The target is a putative transcriptional regulator from the Terrabacteria group, possibly a single domain of it.

Target sequence: MKPLAEYRKQKNMTQLQLHKATGIPVSSIAMYETGQRTPSLARARKLADYFDVSTDDIFFGNKVHEKRAITIGNQSKLA

Starting antibody Fv, numbered sequentially along each chain: VH: QVQLVQSGAEVKKPGASVKVSCKASGYTDDRGPLNWVRQAPGQGLEWMGWIIPLVDSTDYAQKVQGRVTMTADTSTSTAYMDLRSLRSDDTAVYYCARSSRRGLRRALDVWGQGTTVTVSS VL: DIVMTQTPLSLSVTPGQPASISCKSSQSLLRSGGGYYLYWYLQKPGQPPQLLIYEGTKRLSGVPDRFSGSGSGTDFTLKISRVEAEDVGIYYCMQSKGNRRTFGQGTKVEIK

Backbone model:
């Protein structure tokens, strides 16, 4: 998930520091940031709460509207 | 409930350094940022930077980048702002500020009383 | 950095009359889940700033209901429906969309 890496870097944090702040394993954070794995709803909420953003921001950020041409229009309602 | 108590007023000469402390009492959340904001006489508020005490992550305003160091000691619940190479236009009241709760992490709803730093020759 | 521009910089109000303060940001402050990365503060003489409005429109607990925040995207307004003597001070908007906060220049509100 590219948005998670952006939020982490805005806090000037390594993945290890984010693990220390949230309790989420470093390997999981790495997979979320590369898109190899999607966080569970519980972990997405924990990350969203930590960064004070919505869970949609953690999953998608603002790229849902930018990637609309790739995905059918019904996904535009997910924001 | 968190309260922030800052160190006392300082008078410094140009070229010196100042280190202002900010002690949290009551509940504290070391995972969230502790911000520093200054206000020159008759002027507006200027954000200087923050530190996340648990992980020692910092970010500084561009105007003070290179002259400021923010640190924290989580064992004493105390944050510090060290400003070096002082100039007369660094004369200001320096505040520490943070959120009181999770839903306000991006806000500054708890403020220290302020520390006056006077830089004069 | 996101630039915050306040108008007016000074406002003299007859007691009991309304006041309105504008704040404009150089970038949209819209949160994708609703609300805004926009905060209003009052600094009374000799005091630290105090938070009044968070997320653009929400009053902090204990703030009188004569204060209201509104706006969209880049244009925000703080309204005081009836100004009282205790409302005197300097009002600031602040953005926190990124990690670097920026404040407006401040609006001094005084009673004439």
């Amino acid at each position: 998930m590219k948005p998670l890496a952006e939020y982490r870097k805005q806090k000037n944090m390594t993945q290890l520091q984010l693990h220390k702040a949230t309790g989420i394993p470093v390997s999981s954070i790495a997979m979320y940031e590369t898109g190899q794995r999607t966080p569970s709803l519980a972990r997405a909420r924990k990350l969203a709460d930590y960064f004070d953003v919505s869970t949609d921001d953690i999953f998608f950020g603002n790229k849902v509207h930018e990637k609309r041409a790739i995905t059918i229009g019904n996904q535009s309602k997910l924001a | 409930q968190v309260q922030l108590v800052q160190s006392g007023a300082e008078v410094k000469k140009p070229g010196a350094s100042v280190k202002v402390s900010c002690k949290a009492s009551g509940y504290t959340d070391d995972r969230g940022p502790l911000n520093w904001v200054r206000q020159a006489p008759g002027q507006g508020l200027e954000w200087m930077g923050w530190i996340i005490p648990l992980v020692d992550s910092t970010d500084y305003a561009q105007k003070v980048q290179g002259r400021v160091t923010m640190t924290a000691d989580t064992s004493t619940s105390t944050a510090y702002m060290d400003l070096r190479s002082l100039r007369s236009d660094d004369t200001a009241v320096y505040y520490c500020a943070r959120s009181s709760r999770r839903g306000l992490r991006r806000a500054l709803d708890v403020w220290g009383q302020g520390t006056t730093v006077t830089v004069s020759s | 950095d996101i630039v915050m521009t306040q108008t007016p910089l000074s406002l003299s109000v007859t007691p009991g009359q309304p006041a309105s303060i504008s704040c404009k940001s150089s970038q949209s402050l819209l949160r994708s889940g609703g609300g805004y990365y926009l905060y209003w503060y009052l600094q009374k003489p000799g005091q630290p700033p105090q938070l009044l409005i968070y997320e653009g429109t929400k009053r902090l607990s204990g703030v009188p209901d004569r204060f209201s925040g509104s706006g969209s995207g880049t244009d925000f307004t703080l309204k005081i429906s009836r100004v009282e003597a205790e409302d005197v001070g300097i009002y600031y908007c602040m953005q926190s969309k990124g990690n670097r906060r920026t404040f407006g220049q401040g609006t001094k509100v005084e009673i004439k």

Every structure and every effect on binding described here is a computational prediction rather than a measurement.

Problem 1. The first step is heavy S57T + light L30Y. Heavy S57, in CDR-H2, hydrogen-bonds to the backbone of target K11 and N12, while light L30, in CDR-L1, has no lasting contact. Would the variant bind more weakly than the starting design, or more strongly?

Solution. Probably neither: the predictions are roughly equal, so the start remains the working design. The binder shifts, with heavy T57 keeping the K11 bond and resting against target N12 and M13, and light Y30 meeting target H65. Heavy R105 loses its bond to the backbone of target D49, which may offset these gains.

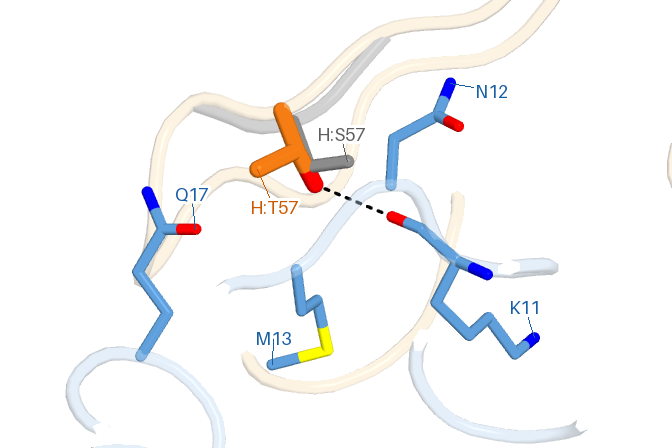
Heavy S57T near target K11, N12 and M13, with the old binder overlaid on the new pose, the old side chain gray, the new one orange and target residues blue. Only one of the repeated predictions is pictured each time, with dashes for its possible hydrogen bonds; the description keeps to bonds found in a majority of the models.

Problem 2. Heavy L54, in CDR-H2, grazes target K20 and A21. Light R31, in CDR-L1, forms a salt bridge with target D52 and bonds to its backbone. Does heavy L54I + light R31S make the binder less effective?

Solution. Yes, it is predicted to be less effective, and is set aside. No reliable binding arrangement emerges. Serine lacks arginine's charge and reach, a plausible cause, though the isoleucine may contribute.

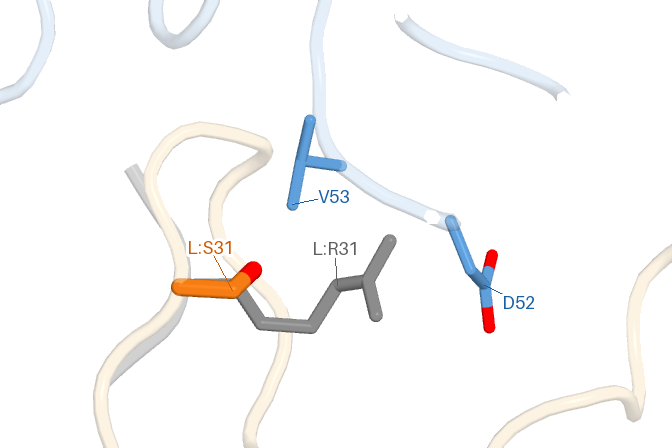
Light R31S near target D52 and V53, overlaid on the earlier pose.

Problem 3. This step changes the same two residues and light S32, which hydrogen-bonds to target S54 and D57. Would heavy L54E + light R31V + light S32N be a setback?

Solution. Yes, predicted binding worsens, and the working design stays. The variant cannot be placed with confidence. Losing the positive charge beside target D52 is again a suspect, but the three mutations cannot be separated.

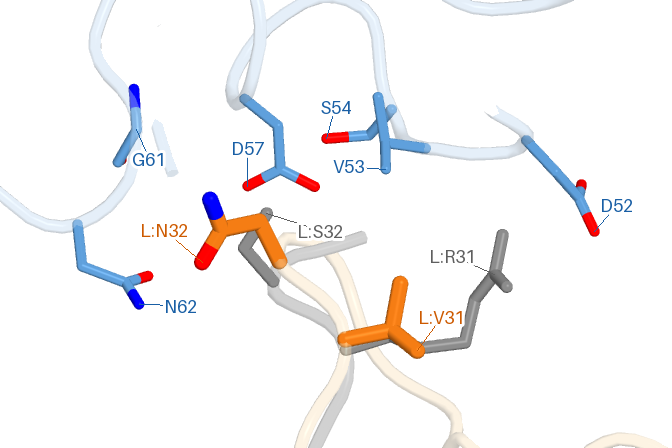
Light R31V + light S32N near target D52, S54 and D57, overlaid on the earlier pose.

Problem 4. Heavy I52, in CDR-H2, lies against target K11. Does heavy I52W compromise recognition of the target?

Solution. Yes, predicted recognition suffers severely, and the mutation is dropped. There is no dependable model of the complex, but tryptophan's large ring probably overfills a space where isoleucine fits against the lysine.

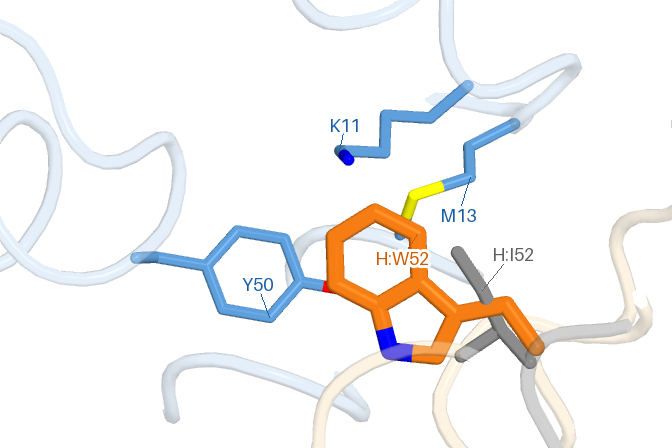
Heavy I52W near target K11, M13 and Y50, overlaid on the earlier pose.

Problem 5. Heavy S57 bonds to the backbone of target K11 and N12. Does heavy S57T alone weaken binding?

Solution. No, it strengthens predicted binding and enters the working design. Threonine keeps the K11 bond and trades the N12 bond for packing against target N12 and M13, probably helped by its extra methyl group. Elsewhere, heavy R31 and R106 gain hydrogen bonds to target A21 and D52, respectively.

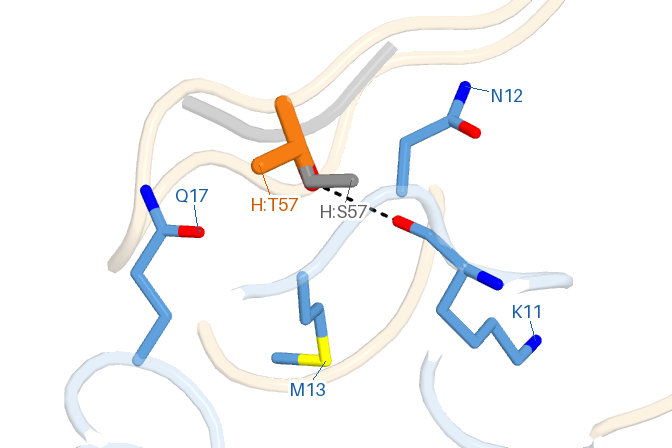
Heavy S57T beside target K11, N12, M13 and Q17.

Problem 6. Light N99, in CDR-L3, leans on target Q10 and hydrogen-bonds to its backbone. Would the light N99D variant bind more weakly than the working design, or more strongly?

Solution. Much more weakly, by prediction, so asparagine stays. The variant finds no convincing placement. Asparagine's amide can donate a hydrogen bond to a backbone carbonyl, whereas aspartate cannot, and its negative charge may be unwelcome there.

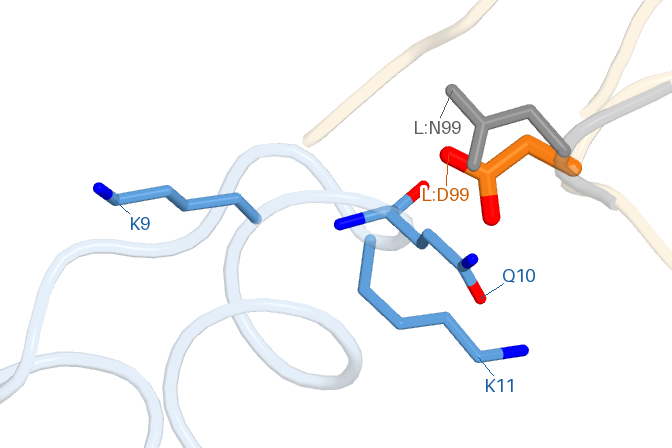
Light N99D near target K9, Q10 and K11, overlaid on the earlier pose.

Problem 7. Heavy R31, in CDR-H1, touches target A21 and bonds to that residue's backbone, while its own backbone bonds to target Y50. Does heavy R31S make the binder less effective?

Solution. No, it is predicted to be about equally effective, and the working design is unchanged. Serine loses the bond to A21 but keeps the packing and the Y50 bond, suggesting that the long side chain is dispensable.

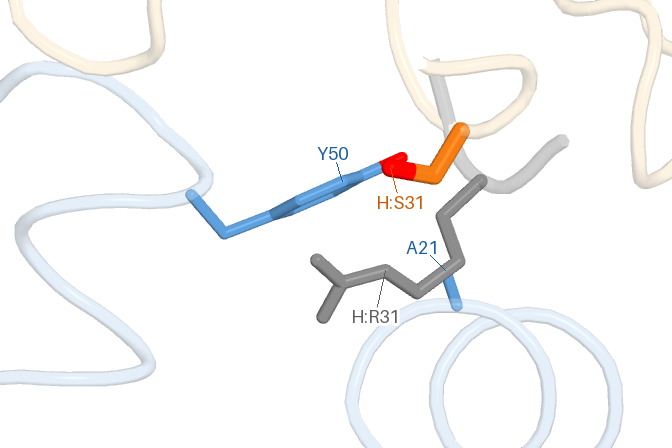
Heavy R31S beside target A21 and Y50.

Problem 8. Heavy P33 grazes target K11, two positions along from heavy R31 and its contacts with target A21 and Y50. Would heavy R31S + heavy P33D be a step backward?

Solution. No, it is a predicted step forward, and both mutations are kept. Heavy S31 behaves as before, heavy I52 gains contact with target M13, and light N99 loses its bond to target Q10, so that bond is apparently not essential. Since R31S alone is neutral, P33D likely drives the gain. The aspartate only brushes K11, but their opposite charges may attract.

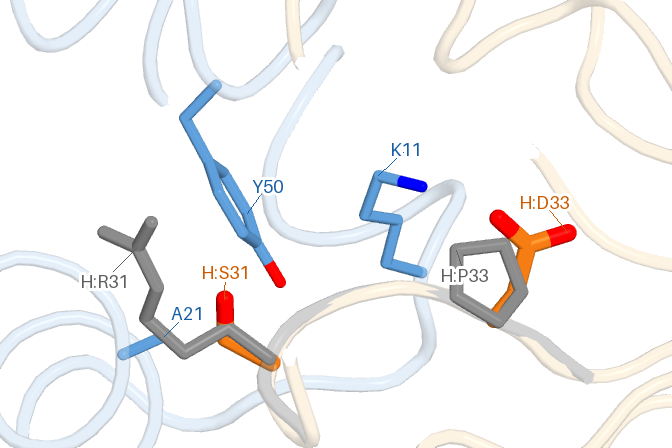
Heavy R31S + heavy P33D beside target K11, A21 and Y50.

Problem 9. Heavy S31 contacts target A21 and Y50, and heavy L104, in CDR-H3, skims target D52. Does heavy S31G + heavy L104F compromise recognition?

Solution. Yes, predicted recognition is far poorer, and neither mutation is kept. The binder shifts, heavy G31 retains only a faint touch on Y50, and heavy F104 finds no lasting partner. Heavy R105 and R106 also lose contacts. Glycine may loosen CDR-H1, or phenylalanine may displace CDR-H3.

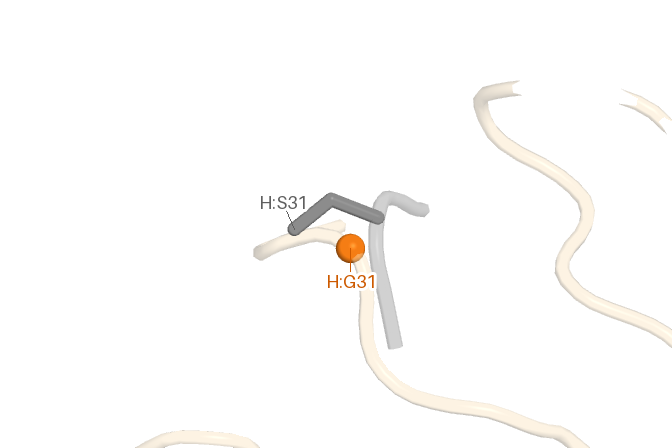
Heavy S31G, with the old binder overlaid on the new pose.

Problem 10. Light L30 has no lasting contact with the target. Does light L30Y alone weaken binding?

Solution. No, predicted binding strengthens, and the mutation is carried forward. Tyrosine makes no stable contact either, so the contacts do not explain the gain. It brings no evident benefit in step 1, suggesting that its effect depends on the rest of the binder.

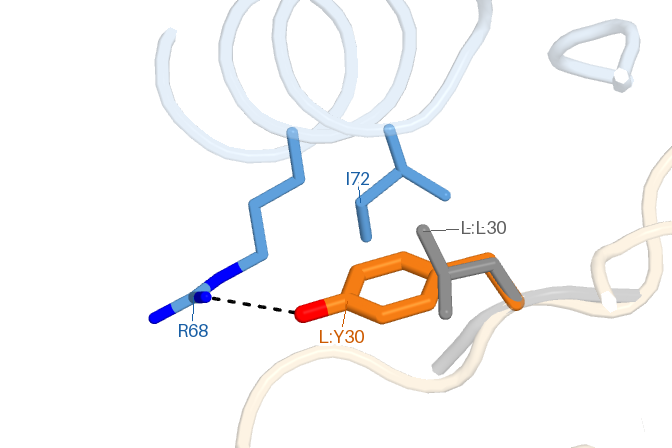
Light L30Y with target R68 and I72, the old binder overlaid on the new pose.

Problem 11. In CDR-H3, heavy R102 rests on target D49 and heavy G103 grazes target D52. Light K97, in CDR-L3, brushes target Q10. Would heavy R102P + heavy G103R + light K97F make binding weaker or stronger?

Solution. Probably neither: the prediction is about level, and the working design stands. Heavy P102 and R103 only skim D49 and D52, and light F97 has no persistent contact. These side chains seem to contribute little, unless their effects cancel.

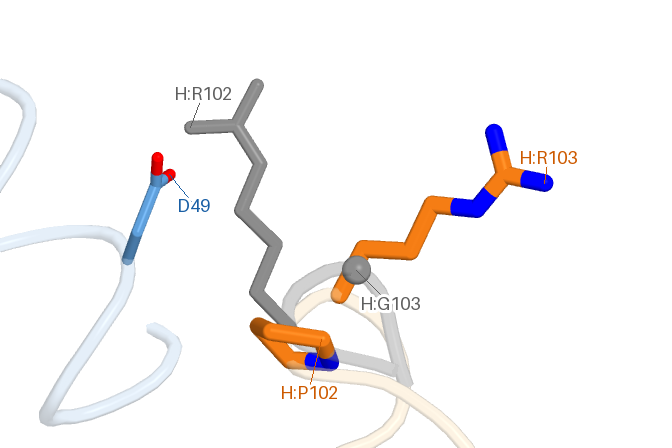
Heavy R102P + heavy G103R beside target D49.

Problem 12. Light S96, in CDR-L3, makes no sustained contact with the target. Does light S96A make the binder less effective?

Solution. No, it is computed to be about as effective, and is not adopted. Alanine has no sustained contact either, so the lost hydroxyl probably matters little.

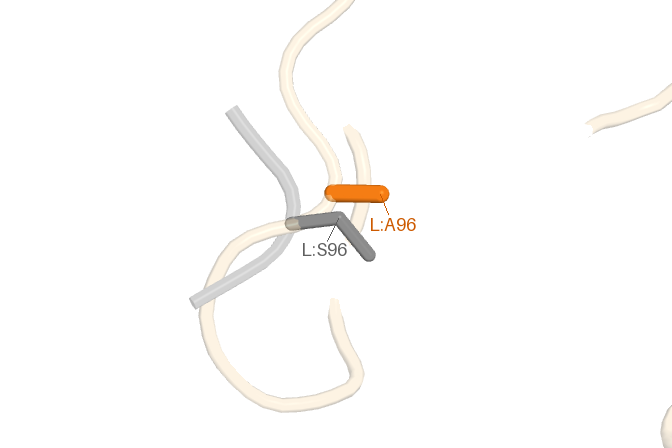
A close view of light S96A.

Problem 13. Heavy W50, in CDR-H2, lies against target K11, heavy T57 engages target K11 and N12, and light R31 pairs with target D52. Would heavy W50D + heavy T57H + light R31Y be a step backward?

Solution. Yes, predicted binding worsens sharply, and the variant is discarded. No trustworthy complex emerges. An aromatic surface, a small hydrogen-bonding side chain and a positive charge disappear together, and any of these losses could be responsible.

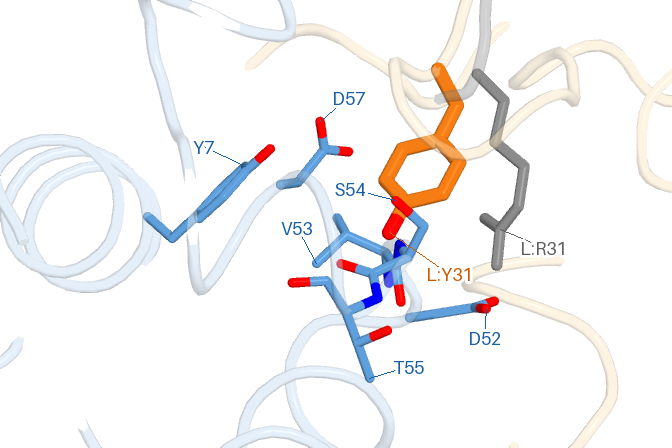
Light R31Y near target Y7, D52 and V53, overlaid on the earlier pose.

Problem 14. Heavy R102 rests on target D49, heavy L104 skims target D52, and light G35, in CDR-L1, has no regular partner. Does heavy R102P + heavy L104G + light G35L compromise recognition?

Solution. No, predicted recognition improves, and all three join the working design. Heavy G104 forms a backbone-to-backbone hydrogen bond with target Y50, while heavy P102 and light L35 make no lasting contact and light S32 loses a bond to target S54. Glycine may let the loop approach more closely, though no variant tests it alone.

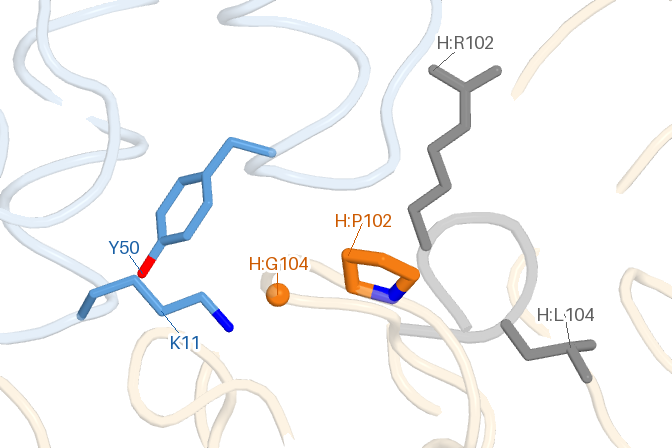
Heavy R102P + heavy L104G with target K11 and Y50, the old binder overlaid on the new pose.

Problem 15. Heavy V55, in CDR-H2, sits against target Q17 and K20 and bonds to Q17 through its backbone. Heavy G104 bonds to target Y50. Does heavy V55T + heavy G104Y weaken binding?

Solution. Yes, predicted binding falls greatly, and the working design stays. Heavy T55 holds Q17 but loses K20, heavy Y104 gives up the Y50 bond and merely grazes target D52, and heavy T57 loses its bond to target K11. Tyrosine may block the loop's close approach, and polar threonine may pack less well than valine.

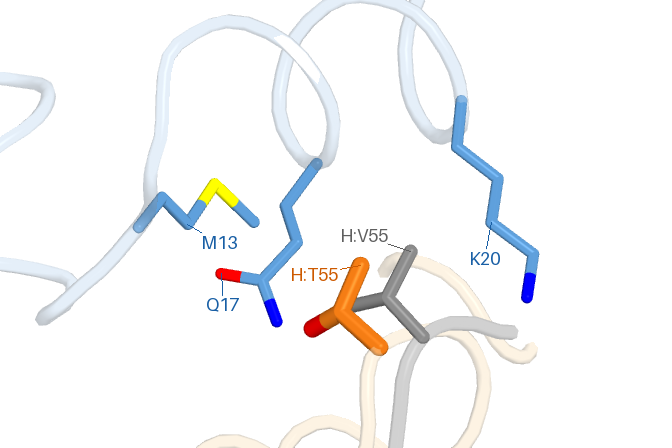
Heavy V55T beside target M13, Q17 and K20.

Problem 16. Heavy L54 now rests on target A21. Heavy R106, in CDR-H3, bonds to the backbone of target F51 and D52 and lies against D52. Would heavy L54W + heavy R106Y make binding weaker or stronger?

Solution. Far weaker, the prediction says, so neither is kept. The complex cannot be modelled reliably. Tyrosine probably cannot replace arginine's several hydrogen-bond donors, and tryptophan may crowd the helix carrying A21.

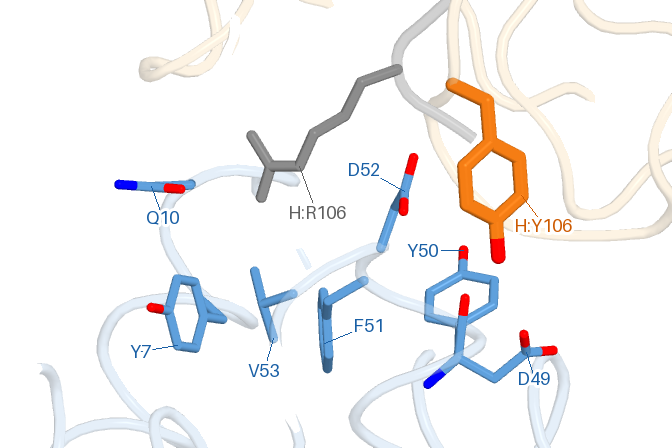
Heavy R106Y near target Y50, F51 and D52, overlaid on the earlier pose.

The best design comes from step 14 and is predicted to bind far better than the start. It carries heavy R31S + P33D + S57T + R102P + L104G and light L30Y + G35L.

Final sequence: VH: QVQLVQSGAEVKKPGASVKVSCKASGYTDDSGDLNWVRQAPGQGLEWMGWIIPLVDTTDYAQKVQGRVTMTADTSTSTAYMDLRSLRSDDTAVYYCARSSRPGGRRALDVWGQGTTVTVSS VL: DIVMTQTPLSLSVTPGQPASISCKSSQSLYRSGGLYYLYWYLQKPGQPPQLLIYEGTKRLSGVPDRFSGSGSGTDFTLKISRVEAEDVGIYYCMQSKGNRRTFGQGTKVEIK

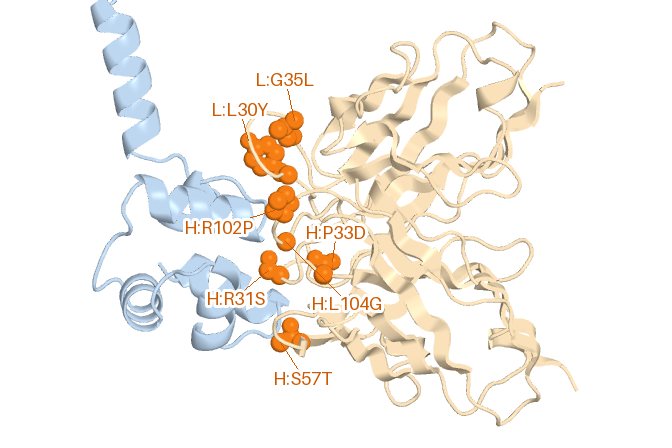
The final complex, with the target pale blue, the binder pale orange and side chains that differ from the start as orange spheres.

The predictions favor a binder that holds two patches. Around target Q10 to A21, they favor hydrophobic side chains of fitting size at heavy W50, I52, L54 and V55, a threonine at heavy 57 and a neutral amide at light N99. They also favor an acid at heavy 33, which forms a salt bridge with target K11 in the final model.

Around target Y50 to D52, they favor arginines: light R31 and heavy R105 pair with D52, and heavy R106 bonds to the target backbone. Heavy S31 and G104 reach Y50 through their own backbones, so small side chains suffice there. Light Y30 helps without a clear contact.

The clearest things to avoid are tryptophan at heavy 52 and aspartate at light 99, each harmful alone in the predictions. Evidence from combined mutations also argues against aromatic rings at heavy 104 and against replacing light R31 or heavy R106.